# Reshaping a minibinder against a Myxococcales TPM domain protein

The target was a TPM domain-containing protein from Myxococcales, or possibly one domain of it: MLTKRALVRAIELPTVEAAIARAERRSSGQIRVSLAPLFWGSVRRAAERTFDRLEIGSTRGRNGVLIFVAPARRQFVVLGDRGIDELVGPQLWDEVGVALGVAFAEGRYTQGLTHAIETIGEALARHFPAESGDSVNELDDTVDLRGVFG

The starting design was an 84-residue minibinder: MSDEIRLERYPPEDSGEYAMLLGRDPRTPASLRFLADLSEEDVDEYEREFRERLGEFDDEDIRETLEQVEEMREAVEERKEAEQ

Predicted complex (target, then binder):
Amino acid sequence: MLTKRALVRAIELPTVEAAIARAERRSSGQIRVSLAPLFWGSVRRAAERTFDRLEIGSTRGRNGVLIFVAPARRQFVVLGDRGIDELVGPQLWDEVGVALGVAFAEGRYTQGLTHAIETIGEALARHFPAESGDSVNELDDTVDLRGVFG
Amino acid sequence: MSDEIRLERYPPEDSGEYAMLLGRDPRTPASLRFLADLSEEDVDEYEREFRERLGEFDDEDIRETLEQVEEMREAVEERKEAEQ
């Protein structure tokens, strides 16, 4: 309750969700965003638990990506599954990370997230293009707000 | 000067099954953190619930979580001072 109110005021969730939907229509991959304002323990483990809870590793291409935002820790995590990582290498992750960091430091959370989603989505479209008539993502595009405590 | 975010990369063999990029910006002002809307009561509730569950966490997790509590209290105090 208390943590969700702060996030809704700072981030335009429908805009982020629309960006996810646009990116996923172009590929067989999946992108999820999780906003975790408060949690107990380390950011790394919270991001890994969230990746597993959202079943992002369940795609056939091993091409799921999680953007995990921990604003109270002044940190974010981008997790890419092995399938996409093997094809894009470190340059994609560095590009996404630099852009996210600049936007977040300036308080531009919605814009930072949508740009990251679009950047990842273009890489997914290049390496895992949707096939005509058969690639409809069934996965939930909503931003995850559950967090990892309670 | 140093306005750069710090990035740490962990390849899949080091992070389990995922490539992980962790970004940190220690220069993020308190006014840009989501904590600015927290009340002192919100922080007290967060800490109290955590302390009721201490047995679920190791010493390092406890230390890091309590450091988070102190940062939350600092953010609340900064907001109070700005409102004077």

The site had two adjoining parts. The binder's second strand paired through backbone hydrogen bonds with the target strand running from Arg74 to Gly80. The binder's helices lay against the target's loop from Leu38 to Ser42, the stretch around Ala72, and a helix bearing Leu7 and Ala10.

All structures and effects on binding described here were computed, not measured. Each step made one substitution in the running best, initially the starting design, and was compared with it.

## Step 1: Glutamate in place of Gln68

Glutamate in place of the binder's Gln68 was predicted to be severely damaging. From the third helix, the glutamine had rested against the target's Ala72 and Arg73, hydrogen bonding to the backbone of the former and to the latter. A negative charge beside arginine may look attractive, but glutamate cannot donate a hydrogen bond as an amide can. That may have mattered, though the variant had no reliable modelled pose to inspect. Gln68 stayed.

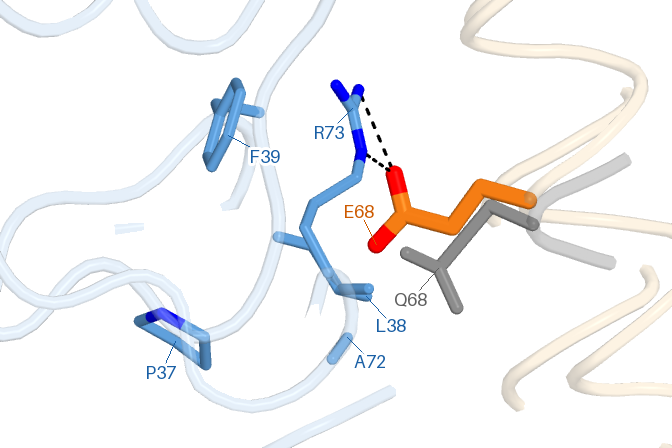
Glutamate in place of Gln68 near target Leu38, Ala72 and Arg73, with the old side chain gray, the new one orange and target residues blue. Throughout, dashed lines are the polar contacts of just the one model drawn; the discussion ignores those that don't recur across predictions.

## Step 2: Glutamate in place of Met20

With glutamate in place of Met20, the binder underperformed badly in silico, and the methionine was kept. It had reached from the pairing strand to the target's Val77, Leu79, Arg44 and Glu48. The variant could not be placed with confidence, but a carboxylate would plausibly be unwelcome against nonpolar side chains and close to another acid.

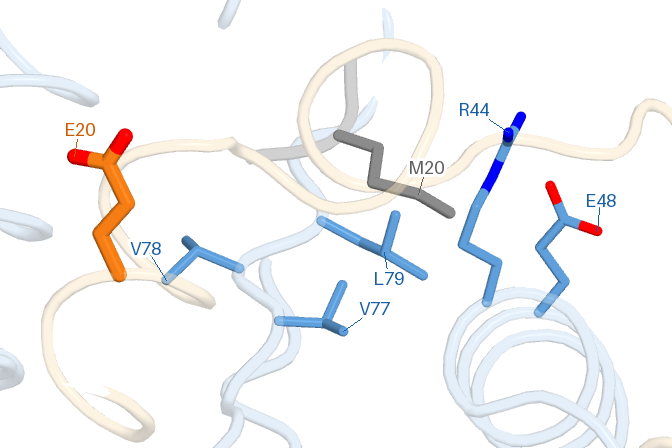
Glutamate in place of Met20, laid onto the earlier pose, with target Arg44, Glu48, Val77 and Leu79.

## Step 3: Aspartate in place of Phe34

Aspartate in place of Phe34 was expected to hurt greatly and was discarded. The ring, on the binder's first helix, had covered a largely hydrophobic patch formed by the target's Leu7, Ala10, Pro71 and Tyr109. No trustworthy pose emerged. The likely difficulty was that burying aspartate strips water from its charge without offering a partner in return.

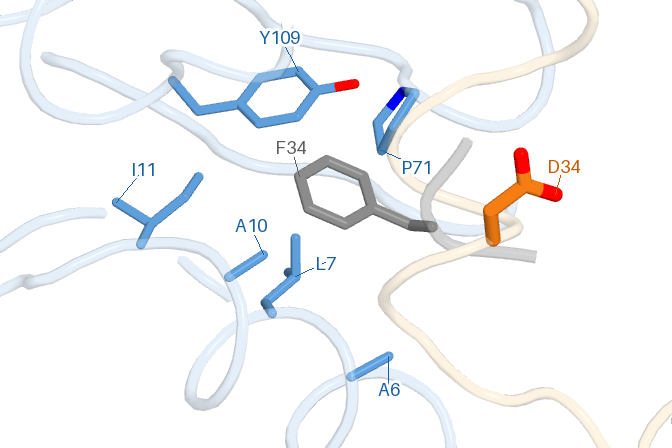
Aspartate in place of Phe34, overlaid on the earlier pose, with target Leu7, Ala10, Pro71 and Tyr109.

## Step 4: Alanine in place of Leu21

Alanine in place of Leu21 was predicted to be damaging. The leucine had paired its backbone with the target's Val78 and leaned on Trp93, whereas alanine only grazed Phe76. The binder shifted, and contacts with the target's Phe51, Ala10 and Arg9 disappeared. Alanine can make the same backbone bonds, so the leucine's bulk probably helped to seat the strand. It was retained.

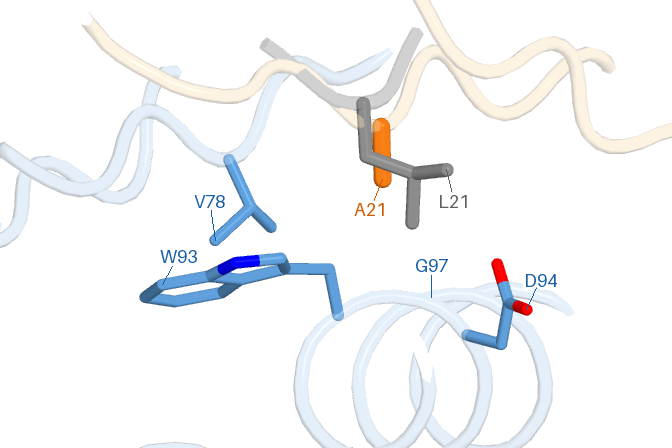
Alanine in place of Leu21, with target Val78, Trp93, Asp94 and Gly97.

## Step 5: Isoleucine in place of Tyr46

The design with isoleucine in place of Tyr46 underperformed in silico and was dropped. From the second helix, the tyrosine had spread across the target's Leu38, Phe39, Trp40 and Phe149 and hydrogen bonded to the Phe39 backbone. Isoleucine reached only Leu38, and the binder's Gln68 also lost its hydrogen bonds. A short, branched side chain seemed a poor match for this aromatic surface.

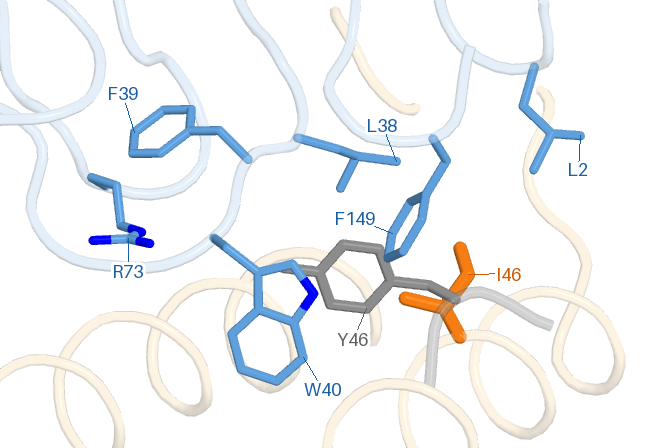
Isoleucine in place of Tyr46, with target Leu38, Phe39, Trp40 and Phe149.

## Step 6: Arginine in place of Glu17

Arginine in place of Glu17 was predicted to be advantageous, and this design became the running best. In the loop before the pairing strand, the glutamate had formed a salt bridge with the target's Arg62. Arginine bridged to the target's Asp52 instead and gained a backbone hydrogen bond with Arg82, at the price of lying near the like-charged Arg62. Either new bond might have contributed, the backbone one by extending the strand pairing.

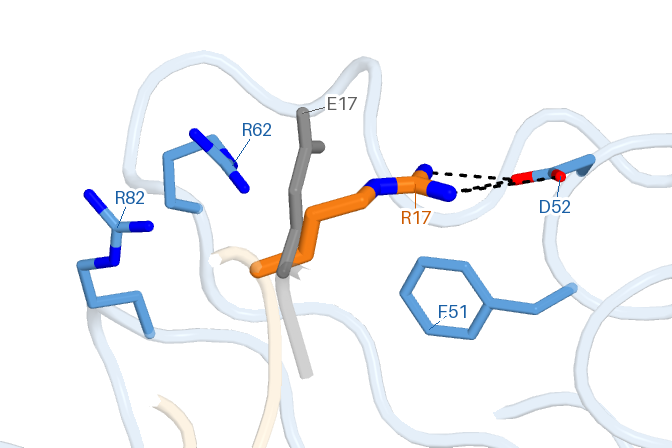
Arginine in place of Glu17, with target Asp52, Arg62 and Arg82.

## Step 7: Glutamate in place of Leu32

Glutamate in place of Leu32 was expected to help and was carried forward alongside Arg17. The leucine, in the first helix, had touched the target's Arg74, while the glutamate made no lasting contact with the target. The contacts therefore did not explain the gain. A longer-range attraction to the nearby arginine was one possibility.

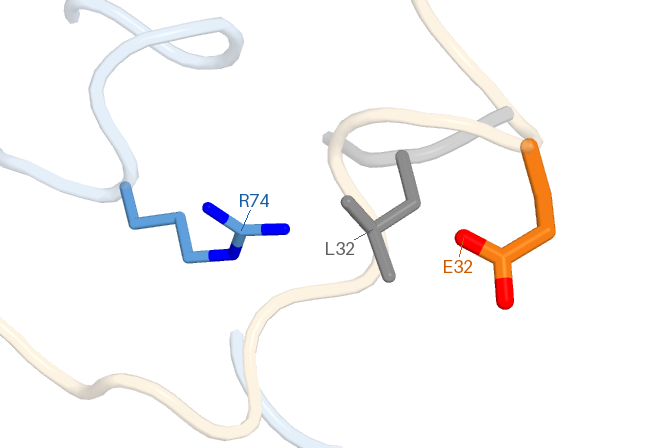
Glutamate in place of Leu32, with target Arg74.

## Step 8: Isoleucine in place of Gln68

Isoleucine in place of Gln68 was predicted to be highly damaging, so glutamine remained. Isoleucine still lay against the target's Ala72 and Arg73, but lost the hydrogen bond to Arg73 and the contact with Leu38. The binder's Thr65 also came away from the target's Trp40. Together with step 1, this suggested that the position needed a neutral polar group, which neither an acid nor a hydrocarbon supplied.

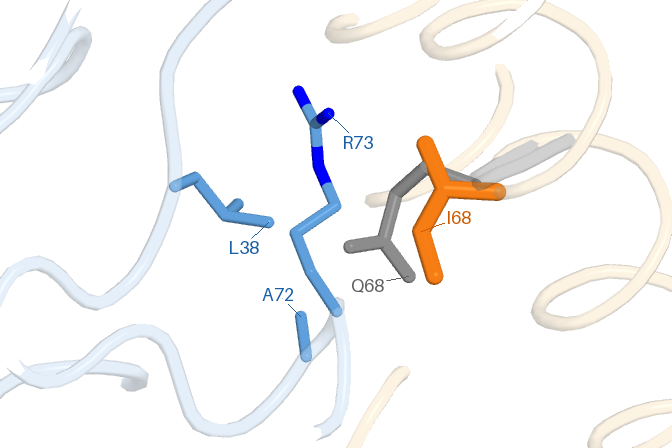
Isoleucine in place of Gln68, with target Leu38, Ala72 and Arg73.

## Step 9: Phenylalanine in place of Tyr46

Phenylalanine in place of Tyr46 was predicted to be tolerated, with no clear gain, and the running best was unchanged. The ring stayed on the target's Phe39 and Trp40 and touched Leu38, while the hydrogen bond to the Phe39 backbone and the contact with Phe149 vanished. Set beside the isoleucine result, this implied that the aromatic ring mattered more than the hydroxyl.

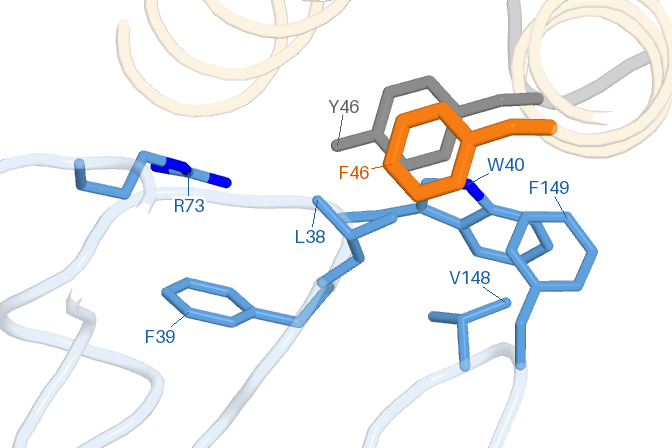
Phenylalanine in place of Tyr46, with target Leu38, Phe39, Trp40 and Phe149.

## Step 10: Valine in place of Phe34

Valine in place of Phe34 made little difference in silico and was not adopted. It kept the target's Pro71 and reached Ala72, but no longer touched Ala6, Leu7, Ala10 or Tyr109. Small new contacts elsewhere may have compensated. Given the outcome with aspartate, nonpolar character seemed more important here than size.

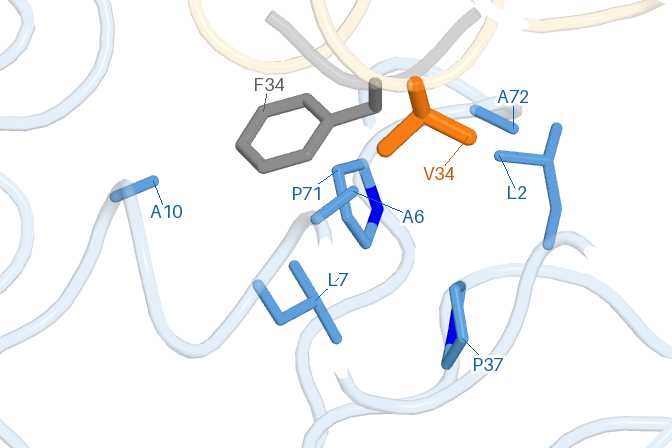
Valine in place of Phe34, with target Leu7, Ala10, Pro71 and Ala72.

## Step 11: Tryptophan in place of Phe50

Tryptophan in place of Phe50 was expected to hurt severely and was set aside. The phenylalanine was among the binder side chains gathered around the target's Trp40, along with Tyr46, Arg53 and Phe57. A larger ring may have overcrowded this cluster, although the variant's pose was too uncertain to show a cause.

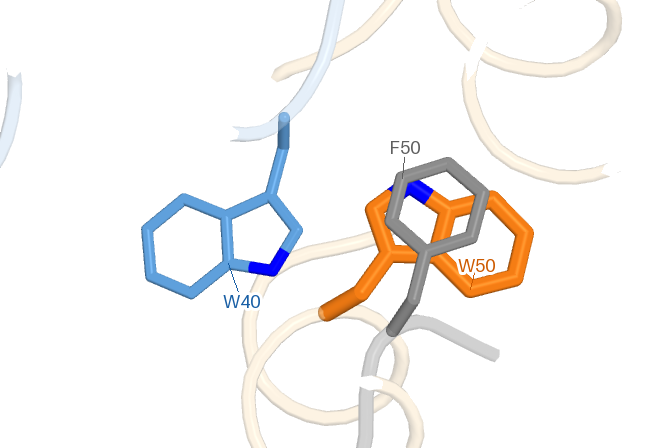
Tryptophan in place of Phe50, with target Trp40.

## Step 12: Arginine in place of Glu64

With arginine in place of Glu64, the binder underperformed by a wide margin in silico, and the glutamate stayed. From the third helix, it had formed a salt bridge with the target's Arg73 and a hydrogen bond to the Val43 backbone. Arginine lost both and kept only the contact with Ser42. Reversing the charge probably also turned attraction to this basic region into repulsion.

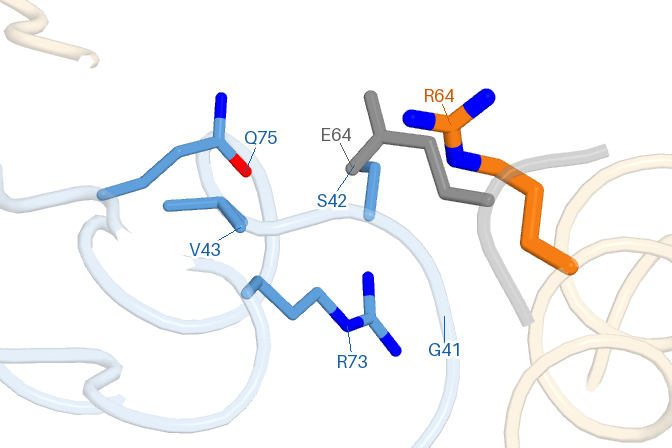
Arginine in place of Glu64, with target Ser42, Val43 and Arg73.

## Step 13: Tyrosine in place of Asp25

The design with tyrosine in place of Asp25 outperformed the running best in silico and took its place. At the end of the pairing strand, aspartate had offered only a backbone hydrogen bond with the target's Arg74. Tyrosine kept it and laid its ring among the target's Arg74, Gln75, Phe76, Gly101, Phe104, Ala105 and Tyr109, also hydrogen bonding to Tyr109. Filling this largely nonpolar pocket between strand and helix was the likely source of the gain.

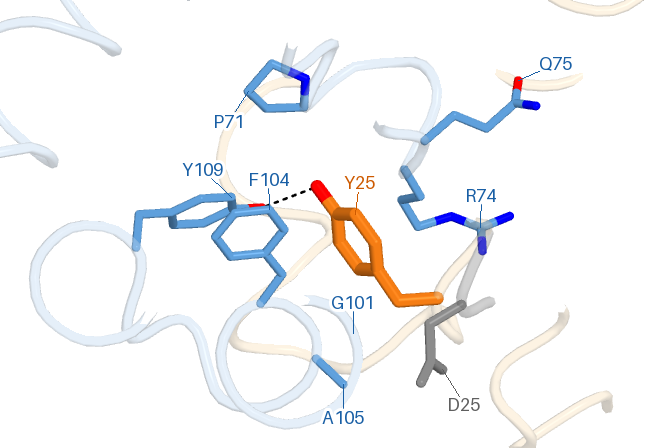
Tyrosine in place of Asp25, with target Arg74, Gly101, Phe104, Ala105 and Tyr109.

## Step 14: Glutamate in place of Arg33

Glutamate in place of Arg33 was predicted to be neutral and was not kept. Neither side chain, on the first helix, held a persistent contact with the target. Unlike the charge reversal at position 64, this one had no partner across the interface to lose.

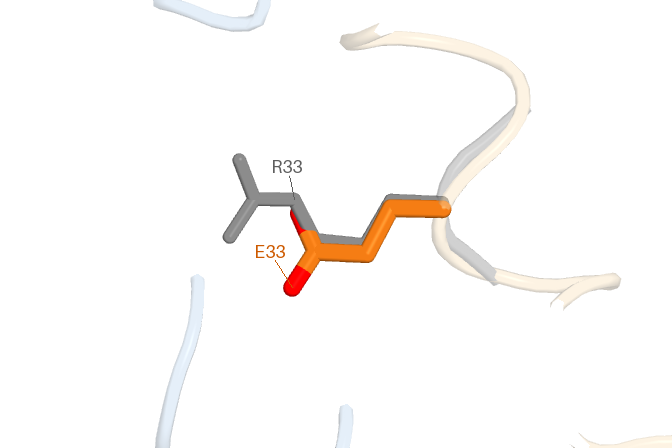
Glutamate in place of Arg33, with no target residue close enough to be drawn.

## Step 15: Glutamine in place of Arg17

Glutamine in place of Arg17 performed about equally in silico, so arginine stayed. Glutamine gave up the salt bridge with the target's Asp52 and a hydrogen bond to Arg62, but preserved the backbone bond with Arg82. The salt bridge thus appeared dispensable. The gain in step 6 may have owed more to the backbone pairing, which both residues made and the original glutamate did not.

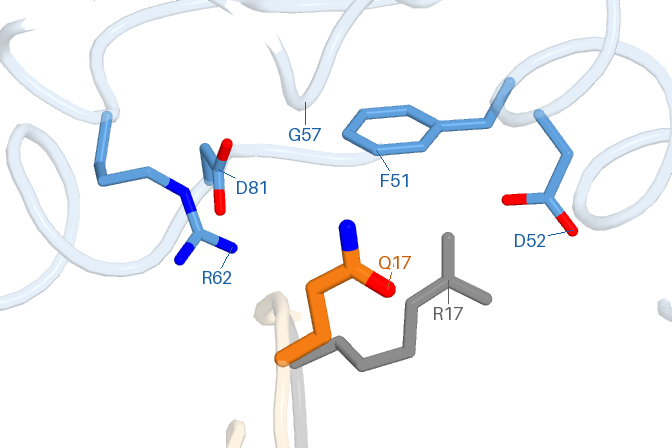
Glutamine in place of Arg17, with target Phe51, Asp52 and Arg62.

## Step 16: Glycine in place of Ser31

Glycine in place of Ser31 was expected neither to help nor to hurt, and was not taken forward. The serine, in the first helix, had only brushed the target around Pro71, Phe104 and Tyr109. Glycine made similarly faint contact with Ala105, Glu106 and Gly107, so little seemed to depend on this side chain.

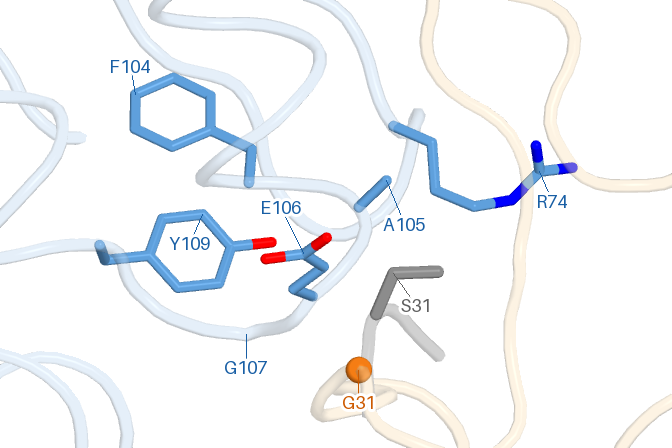
Glycine in place of Ser31, with target Phe104, Ala105, Glu106, Gly107 and Tyr109.

## Step 17: Methionine in place of Leu35

Methionine in place of Leu35 was predicted to be tolerated without benefit, leaving the running best as it was. The leucine, also in the first helix, had rested on the target's Ala72, which methionine only skimmed. This small contact apparently accommodated either nonpolar side chain.

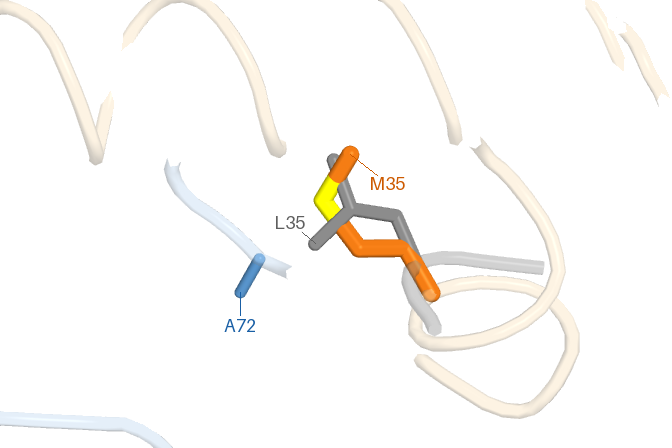
Methionine in place of Leu35, with target Ala72.

## Step 18: Serine in place of Asp58

Serine in place of Asp58 left predicted binding essentially unchanged and was not adopted. The aspartate, in the loop before the third helix, had formed a salt bridge with the target's Arg45. Serine lost it, and the binder's Glu60 lost its own bridge to Arg45. These pairs may have been worth little because the binder's Asp61 could still engage that arginine.

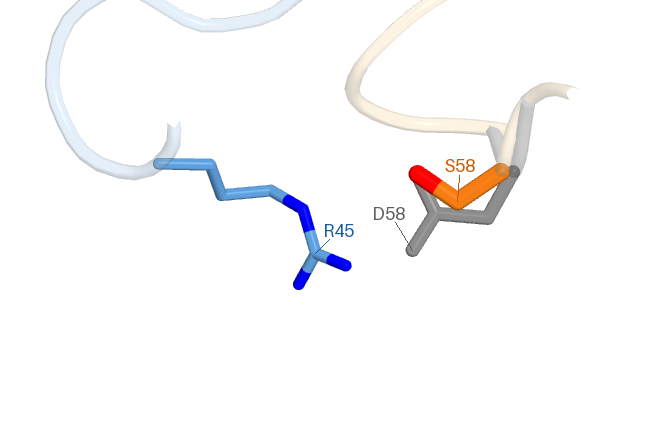
Serine in place of Asp58, with target Arg45.

## The resulting design

The best design overall was the one from step 13, with arginine in place of Glu17, glutamate in place of Leu32 and tyrosine in place of Asp25. It far outperformed the start in silico, and its interface was modelled with confidence.

Its sequence was: MSDEIRLERYPPEDSGRYAMLLGRYPRTPASERFLADLSEEDVDEYEREFRERLGEFDDEDIRETLEQVEEMREAVEERKEAEQ

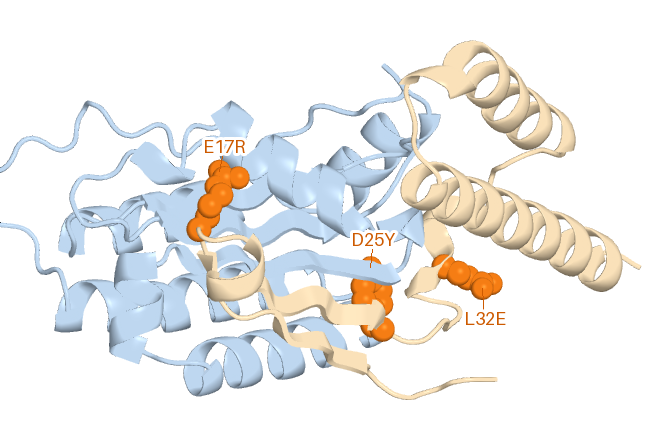
The whole final complex, with the target pale blue, the binder pale orange and the side chains that differ from the start as orange spheres.

## What this target wants from a binder

The predictions favored a binder strand paired with the target from Arg74 to Arg82 and anchored by substantial nonpolar side chains: Met20 against the target's Val77 and Leu79, Leu21 against Trp93, and Tyr25 in the pocket by Phe104 and Tyr109. At binder position 17, arginine and glutamine both served, and both extended the backbone pairing.

On the binder's helices, they favored an aromatic ring at 46 and phenylalanine at 50 around the target's Trp40, and a nonpolar residue at 34 by the target's Pro71. The target's Arg73 was best met by an acid at 64 and a neutral amide at 68. Glutamate was preferred to leucine at 32 for unclear reasons, while binder positions 31, 33, 35 and 58 accepted the substitutions tried.

The predictions argued against acids at the nonpolar anchors 20 and 34, alanine at 21, isoleucine at 46, a bulkier ring at 50, a positive charge at 64, and trading the amide at 68 for an acid or a hydrocarbon.